The target was interleukin-15 from water buffalo (Bubalus bubalis): NWQYVINDLKTIEHLIQSIHMDATLYTEGDAHPNCKVTAMQCFLLELRVILHESKNAAIYEIIENLTMLANSNLSSIENKTELGCKECEELEEKSIKEFLKSFVHIVKMFINTS

The starting binder was a nanobody: EVQLVESGGGLVQPGGSLRLSCAASGFTSSIYFMGWFRQAPGQEREFVALINIDRDLTDYEDSAKGRFTISRDNAKNTVYLQMNSLKPEDTGVYFCAAISFDRASGSSFLYWGQGTQVTVSS

Predicted starting complex, target first:
């Protein structure tokens, strides 16, 4: 259920507010609907940067849970391969706060089209 | 019904100490983390301290390190925040938080208490 991914992201947003992080993250700011799966995969891959930059045990556990939930939901989609989408490293780099906001937005796209 | 009940807030002079308590009840899923956030007027709610209920693992925001100590009493389902060397910038409403995981759904849930006021003023 994609709503549970939203719950995990909101918890991370609360935890990172007082954590000092200099890292910038590849972020799809305006994903085309035909590239939503590609964008989701890029967001999930980039979560590993937050894990490496954070020393918070709760963030680690939530990222692991979030990744498992998102991958499970993605595996249930029997759609064709997405073509013409940007590679993850071609995306604009944004702050962790902007990254998480965009991440929530892409998940809502999945909720609205399911 | 899930409840987090805070106590121990109050008015204290700079350099003083307070001990906050938060008792958890009504959870049917395992509580994984408990901790404290604070909110000053006009500010976002800010992480202060968190403790893993099963392991002796604690995290603190930078300004709390060395001054605040989070601890737990699992028999009472209660966490404490000992706040020493309090400063005016510590003023705010302190909210207890709990992160619970539901193994059936695989989801985490973040729960909040009602908050307890801490005021550090001369």
């Amino acid at each position: 259920n994609w709503q549970y991914v939203i719950n995990d992201l909101k918890t991370i947003e609360h935890l990172i507010q007082s954590i000092h992080m200099d890292a910038t993250l590849y972020t799809e700011g305006d994903a085309h609907p035909n590239c939503k799966v590609t964008a989701m995969q890029c967001f999930l891959l980039e979560l590993r940067v937050i894990l490496h930059e954070s020393k918070n045990a709760a963030i680690y556990e939530i990222i692991e849970n979030l990744t498992m939930l998102a991958n499970s939901n993605l595996s249930s989609i029997e759609n064709k391969t997405e073509l013409g989408c940007k590679e993850c490293e071609e995306l604009e780099e944004k702050s962790i706060k902007e990254f998480l906001k965009s991440f929530v937005h892409i998940v809502k796209m999945f909720i609205n089209t399911s | 019904e899930v409840q987090l009940v805070e106590s121990g807030g109050g008015l204290v002079q700079p350099g003083g100490s307070l001990r906050l308590s938060c008792a958890a009840s009504g959870f049917t899923s395992s509580i994984y983390f408990m901790g404290w956030f604070r909110q000053a007027p006009g500010q976002e709610r800010e992480f202060v301290a968190l403790i893993n209920i099963d392991r002796d693992l604690t995290d603190y925001e930078d300004s709390a390190k060395g001054r605040f100590t989070i601890s737990r009493d699992n028999a009472k389902n209660t966490v404490y925040l000992q706040m020493n060397s309090l400063k005016p910038e510590d003023t705010g409403v302190y909210f207890c938080a709990a992160i619970s995981f539901d193994r059936a759904s695989g989801s985490s849930f973040l729960y909040w208490g009602q908050g307890t006021q801490v005021t550090v003023s001369s």

The site was mostly helical, spanning target residues Tyr4 to Ser18 and a second stretch around Ala57, Glu61 and Asn65. The nanobody met it with its framework and three binding loops, CDR1 to CDR3. Numbering here is sequential along each chain, not an antibody scheme. All structures and binding effects were predicted by computer, and none was measured. Each round made replacements in the parent sequence, the best design up to that point.

## Round 1: position 57

The first replacement was leucine 57 to aspartate in CDR2, where the leucine grazed target Ala57. Computed binding went up slightly, and the variant became the parent sequence. Asp57 made the same marginal contact, leaving the gain unexplained.

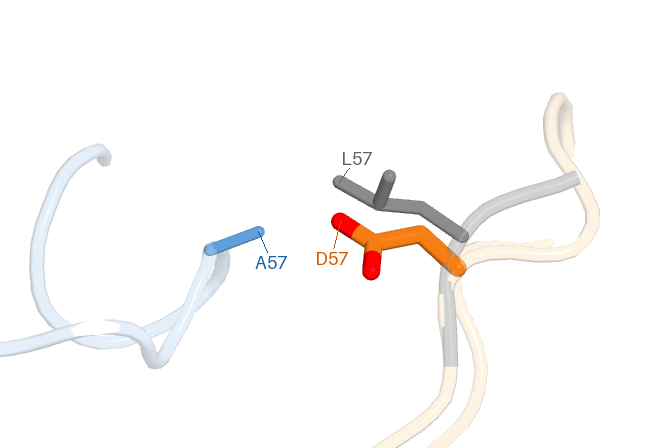
Leucine 57 to aspartate beside target Ala57, with the old side chain gray, the new one orange and the target blue. Throughout, dashed lines are the polar contacts of just the one model drawn; only those that persist from model to model count as bonds in the text.

## Round 2: position 58

Next came threonine 58 to isoleucine, at a position with no lasting target contact. The variant was expected to be a stronger binder and was kept. Ile58 also stayed off the target, but binder Arg55 gained a salt bridge to target Glu61, while binder Asp57 and Asp59 engaged target Ala57. The isoleucine may have helped position CDR2.

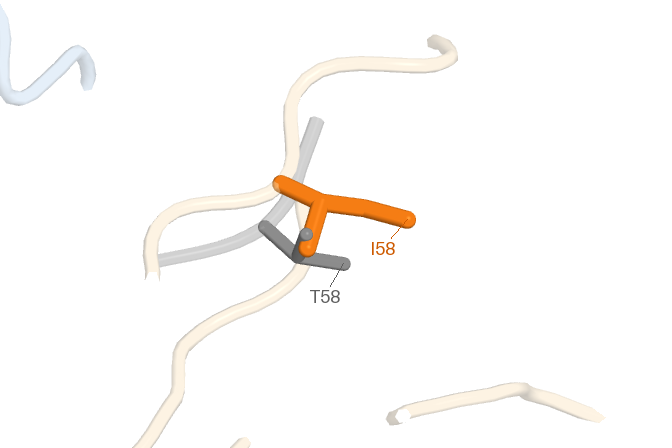
Threonine 58 to isoleucine, with no target residue near enough to draw.

## Round 3: positions 52, 53 and 110

This round combined asparagine 52 to arginine, isoleucine 53 to valine and leucine 110 to isoleucine. Only Leu110 had consistently touched the target, at His14. Computed binding hardly moved, so the parent sequence stayed. Ile110 kept that contact, and Arg52 paired with target Glu61 as binder Arg55 let go, perhaps trading one salt bridge for another.

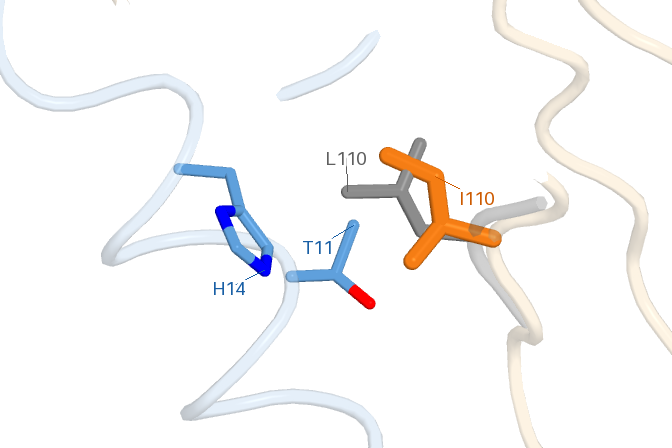
Leucine 110 to isoleucine, with target Thr11 and His14.

## Round 4: position 101

In CDR3, phenylalanine 101 to arginine replaced a ring resting against target Asn65. Computed binding stayed about level, and the variant was set aside. Arg101 kept the contact and hydrogen-bonded to the backbone of target Glu61, but lost hydrogen bonds to target Gln17 and Asp8 may have offset this.

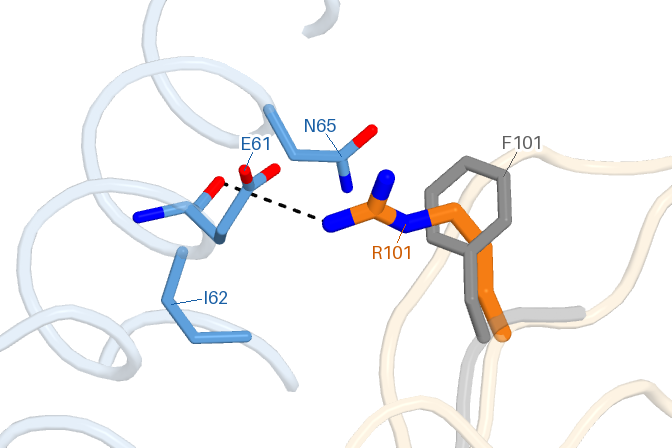
Phenylalanine 101 to arginine, with target Glu61, Ile62 and Asn65.

## Round 5: positions 53, 101 and 109

Phenylalanine 101 to arginine returned alongside isoleucine 53 to threonine and phenylalanine 109 to glutamine. Phe101 lay against target Asn65, Phe109 brushed target Tyr4 and Asn7, and Ile53 had no regular partner. Computed binding went up, and all three were carried forward.

Arg101 still met target Asn65 and Gln109 skimmed target Asn7, offering no clear explanation. Since Arg101 alone had been neutral, the gain probably required at least one of the other replacements.

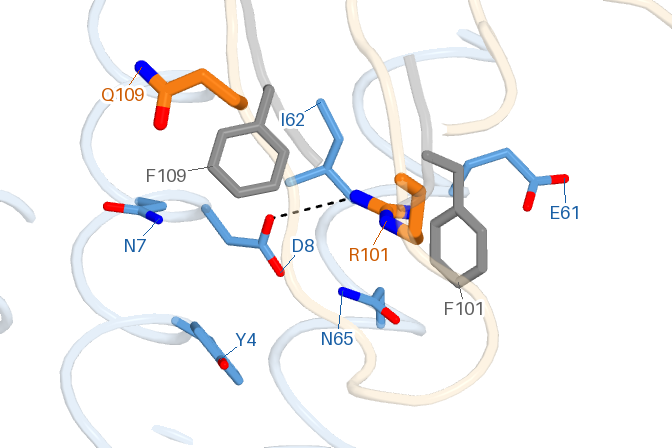
Phenylalanine 101 to arginine and phenylalanine 109 to glutamine, with target residues including Tyr4, Asn7 and Asn65.

## Round 6: positions 32 and 104

Tyrosine 32 to phenylalanine and alanine 104 to valine altered two residues without stable target contacts. The result, expected to be a stronger binder, became the parent sequence.

Phe32 settled against target Glu61, while Val104 remained unengaged. Binder Ile99 reached target Leu15, and binder Ser105 and Ser107 gained hydrogen bonds to target Asn65 and Tyr4, respectively. Removing the tyrosine hydroxyl may have improved the fit, but neither replacement was tested alone.

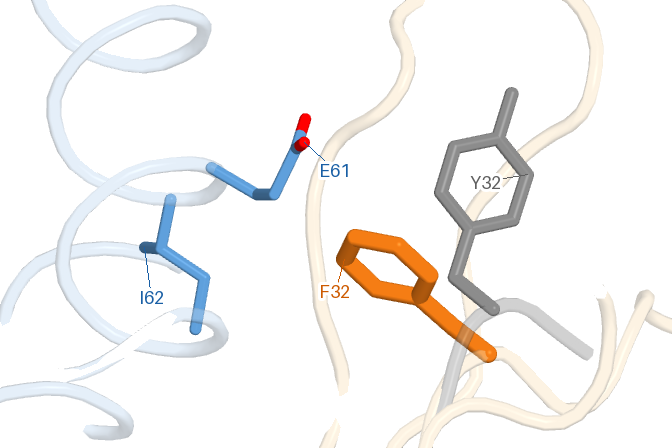
Tyrosine 32 to phenylalanine, with target Glu61 and Ile62.

## Round 7: positions 32, 106 and 107

The replacements were phenylalanine 32 to tyrosine, glycine 106 to aspartate and serine 107 to threonine. Phe32 touched target Glu61, while Gly106 and Ser107 hydrogen-bonded to target Asn65 and Tyr4. Computed binding went down sharply, and the parent sequence stood.

Asp106 kept its backbone bond and reached target Met68, but Thr107 lost its hydrogen bond and Tyr32 made only glancing contacts. Binder Ile99 also left target Thr11 and Leu15, suggesting that CDR3 had shifted.

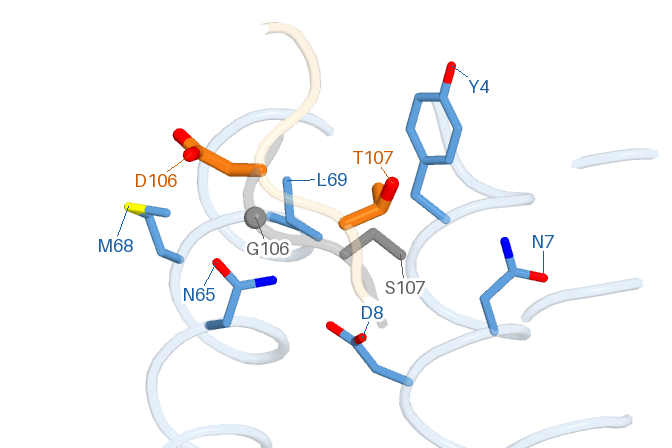
Serine 107 to threonine and glycine 106 to aspartate, with target residues including Tyr4, Asn65 and Met68.

## Round 8: positions 55, 57 and 103

Arginine 55 to glycine came with aspartate 57 to isoleucine and arginine 103 to alanine. Arg55 formed a salt bridge with target Glu61, Asp57 sat near that same negative charge while touching target Ala57, and Arg103 had no lasting contact. This variant was expected to be a weaker binder and was dropped.

Gly55 and Ala103 were unengaged, and Ile57 only grazed target Ala57. Binder Arg101 took over the salt bridge, apparently without making up for the looser CDR2.

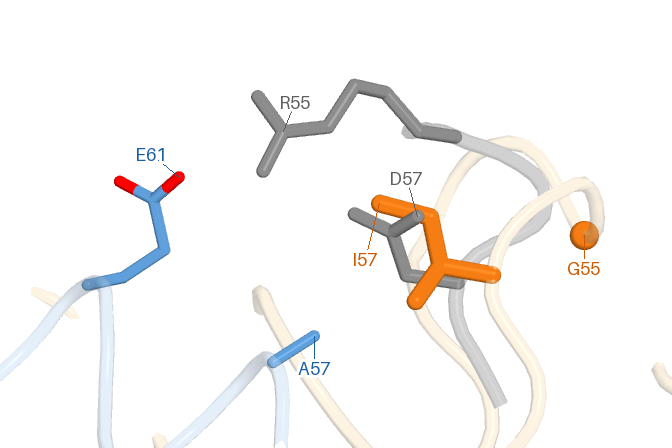
Aspartate 57 to isoleucine and arginine 55 to glycine, with target Ala57 and Glu61.

## Round 9: positions 32, 55 and 105

Phenylalanine 32 to tyrosine and arginine 55 to glycine changed two partners of target Glu61. With them, serine 105 to threonine changed a residue that touched target Tyr4 and bonded through its backbone to target Asn65. Computed binding went down steeply, and none was kept.

Neither Tyr32 nor Gly55 held the target, and both Thr105 and binder Gly106 lacked the bonds to target Asn65. Any of these losses could have contributed.

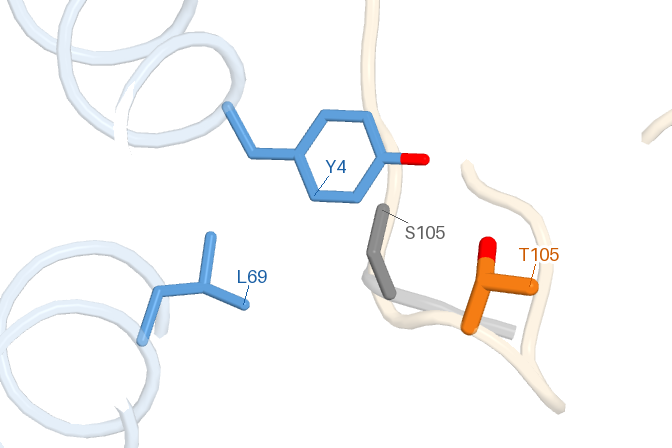
Serine 105 to threonine, with target Tyr4 and Leu69.

## Round 10: position 55

Arginine 55 to glycine was then made alone, at the residue paired with target Glu61. Expected to be a much weaker binder, the variant was discarded. The salt bridge vanished, along with binder Phe32's contact and binder Ser105's hydrogen bond. Arg55 therefore seemed to anchor more than its own loop, and the substitute bridge from binder Arg101 may have softened its loss in round 8.

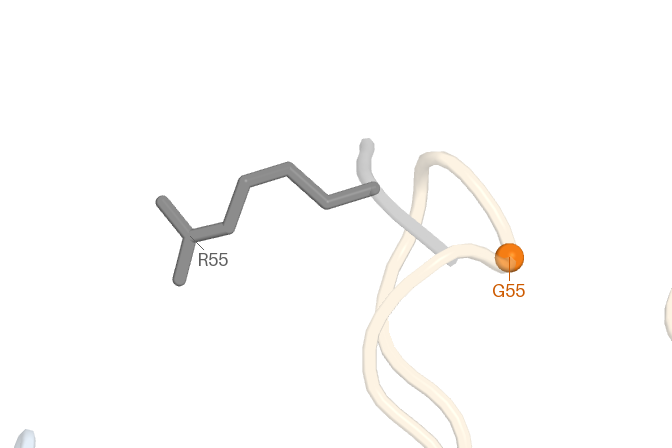
Arginine 55 to glycine, with the old binder laid onto the new pose and no target residue near enough to draw.

## Round 11: positions 53 and 105

Threonine 53 to valine accompanied serine 105 to threonine. Thr53 had no regular partner, whereas Ser105 met target Tyr4 and Asn65. Computed binding went down, leaving the parent sequence in place. Val53 stayed off the target, and Thr105 touched target Tyr4 without bonding to Asn65. Threonine's extra methyl group may have disturbed the loop, though Val53 could have shared responsibility.

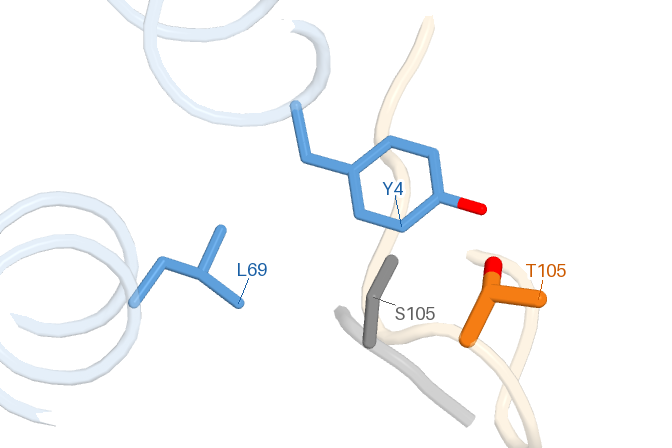
Serine 105 to threonine beside target Tyr4 and Leu69.

## Round 12: positions 105 and 107

Serine 105 to tryptophan and serine 107 to methionine replaced two residues lying against target Tyr4. A much weaker binder was expected, and neither was retained. Met107 still touched Tyr4 and Trp105 brushed it, but the serines' hydrogen bonds to target Asn65 and Tyr4 were gone. This stretch probably had little room for bulk.

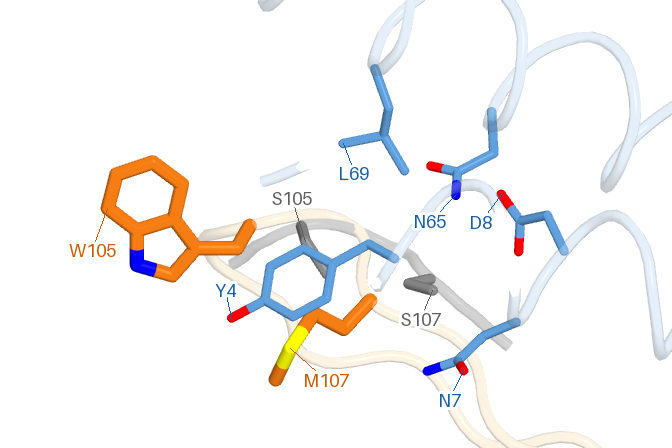
Serine 107 to methionine and serine 105 to tryptophan, with target residues including Tyr4, Asn65 and Leu69.

## Round 13: positions 59, 105 and 109

This round joined aspartate 59 to tryptophan, serine 105 to isoleucine and glutamine 109 to threonine. Asp59 hydrogen-bonded to the target backbone at Ala57 and Ala58, Ser105 met target Tyr4 and Asn65, and Gln109 skimmed target Asn7 and Thr11. Computed binding went far down, so the parent sequence remained.

Trp59 and Ile105 touched the target without hydrogen bonding, and Thr109 lost contact. Hydrophobic bulk apparently could not stand in for those bonds, although the effects were not separated.

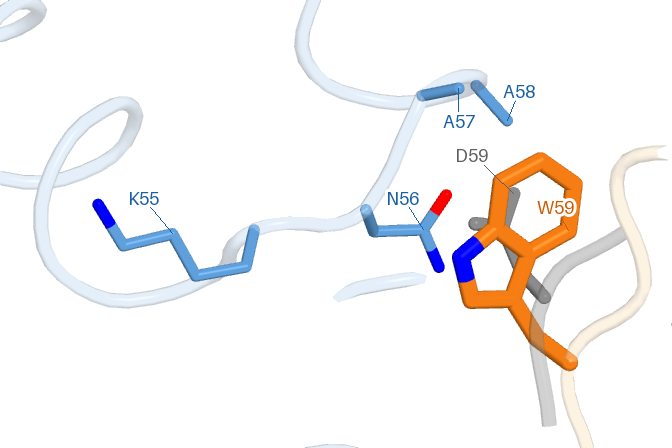
Aspartate 59 to tryptophan, with target Lys55, Asn56, Ala57 and Ala58.

## Round 14: position 108

Serine 108 to arginine changed a residue hydrogen-bonded to target Asp8 and Thr11. Computed binding went down greatly, and the replacement was dropped. The variant could not be placed reliably on the target, so its contacts were unknown. A long arginine plausibly did not fit where serine had.

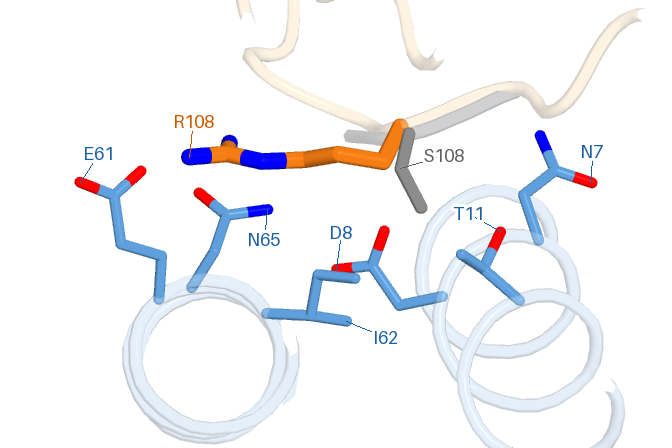
Serine 108 to arginine, with target residues including Asp8, Thr11 and Asn65.

## Round 15: position 109

Glutamine 109 to tyrosine altered a residue in light contact with target Asn7 and Thr11. The variant was expected to be a far weaker binder and was not adopted. Tyr109 lay against target Asn7 and hydrogen-bonded to it, but binder Arg55 lost its salt bridge and binder Ile99 left target Thr11. The local gain may have pulled the wider interface out of register.

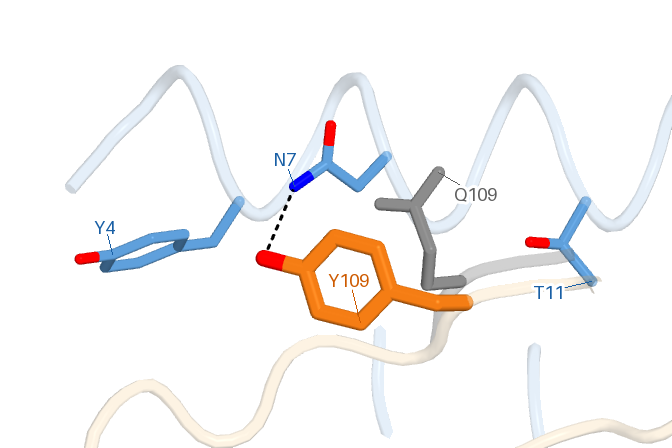
Glutamine 109 to tyrosine, with target Tyr4, Asn7 and Thr11.

## What the predictions favored

The best design came from round 6: EVQLVESGGGLVQPGGSLRLSCAASGFTSSIFFMGWFRQAPGQEREFVALINTDRDDIDYEDSAKGRFTISRDNAKNTVYLQMNSLKPEDTGVYFCAAISRDRVSGSSQLYWGQGTQVTVSS

It carried Phe32, Thr53, Asp57, Ile58, Arg101, Val104 and Gln109. It was expected to be a much stronger binder than the start, with moderate confidence in its modelled interface.

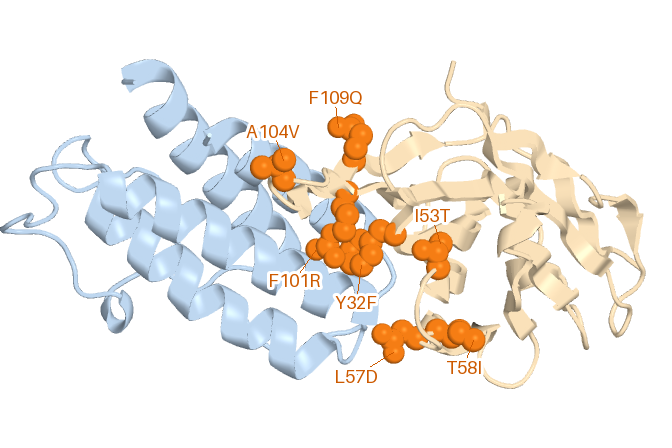
The final complex, with the target pale blue, the binder pale orange and side chains that differ from the start as orange spheres.

The predictions favored small CDR3 residues making hydrogen bonds: Ser105, Gly106, Ser107 and Ser108, against target Tyr4, Asp8, Thr11 and Asn65. In CDR2, they favored a positive Arg55 opposite target Glu61, and Asp59 bonding to the target backbone. Single replacements gave the clearest support for Arg55 and Ser108.

Hydrophobic binder residues completed the interface: Phe32 and Phe33 by target Glu61, Ala57 and Ala58, Ile99 on target Thr11 and Leu15, and Phe37, Leu110 and Trp112 around target His14. The predictions argued against removing binder Arg55, enlarging binder positions 105 to 108, or placing tyrosine at 109, even when a new contact appeared.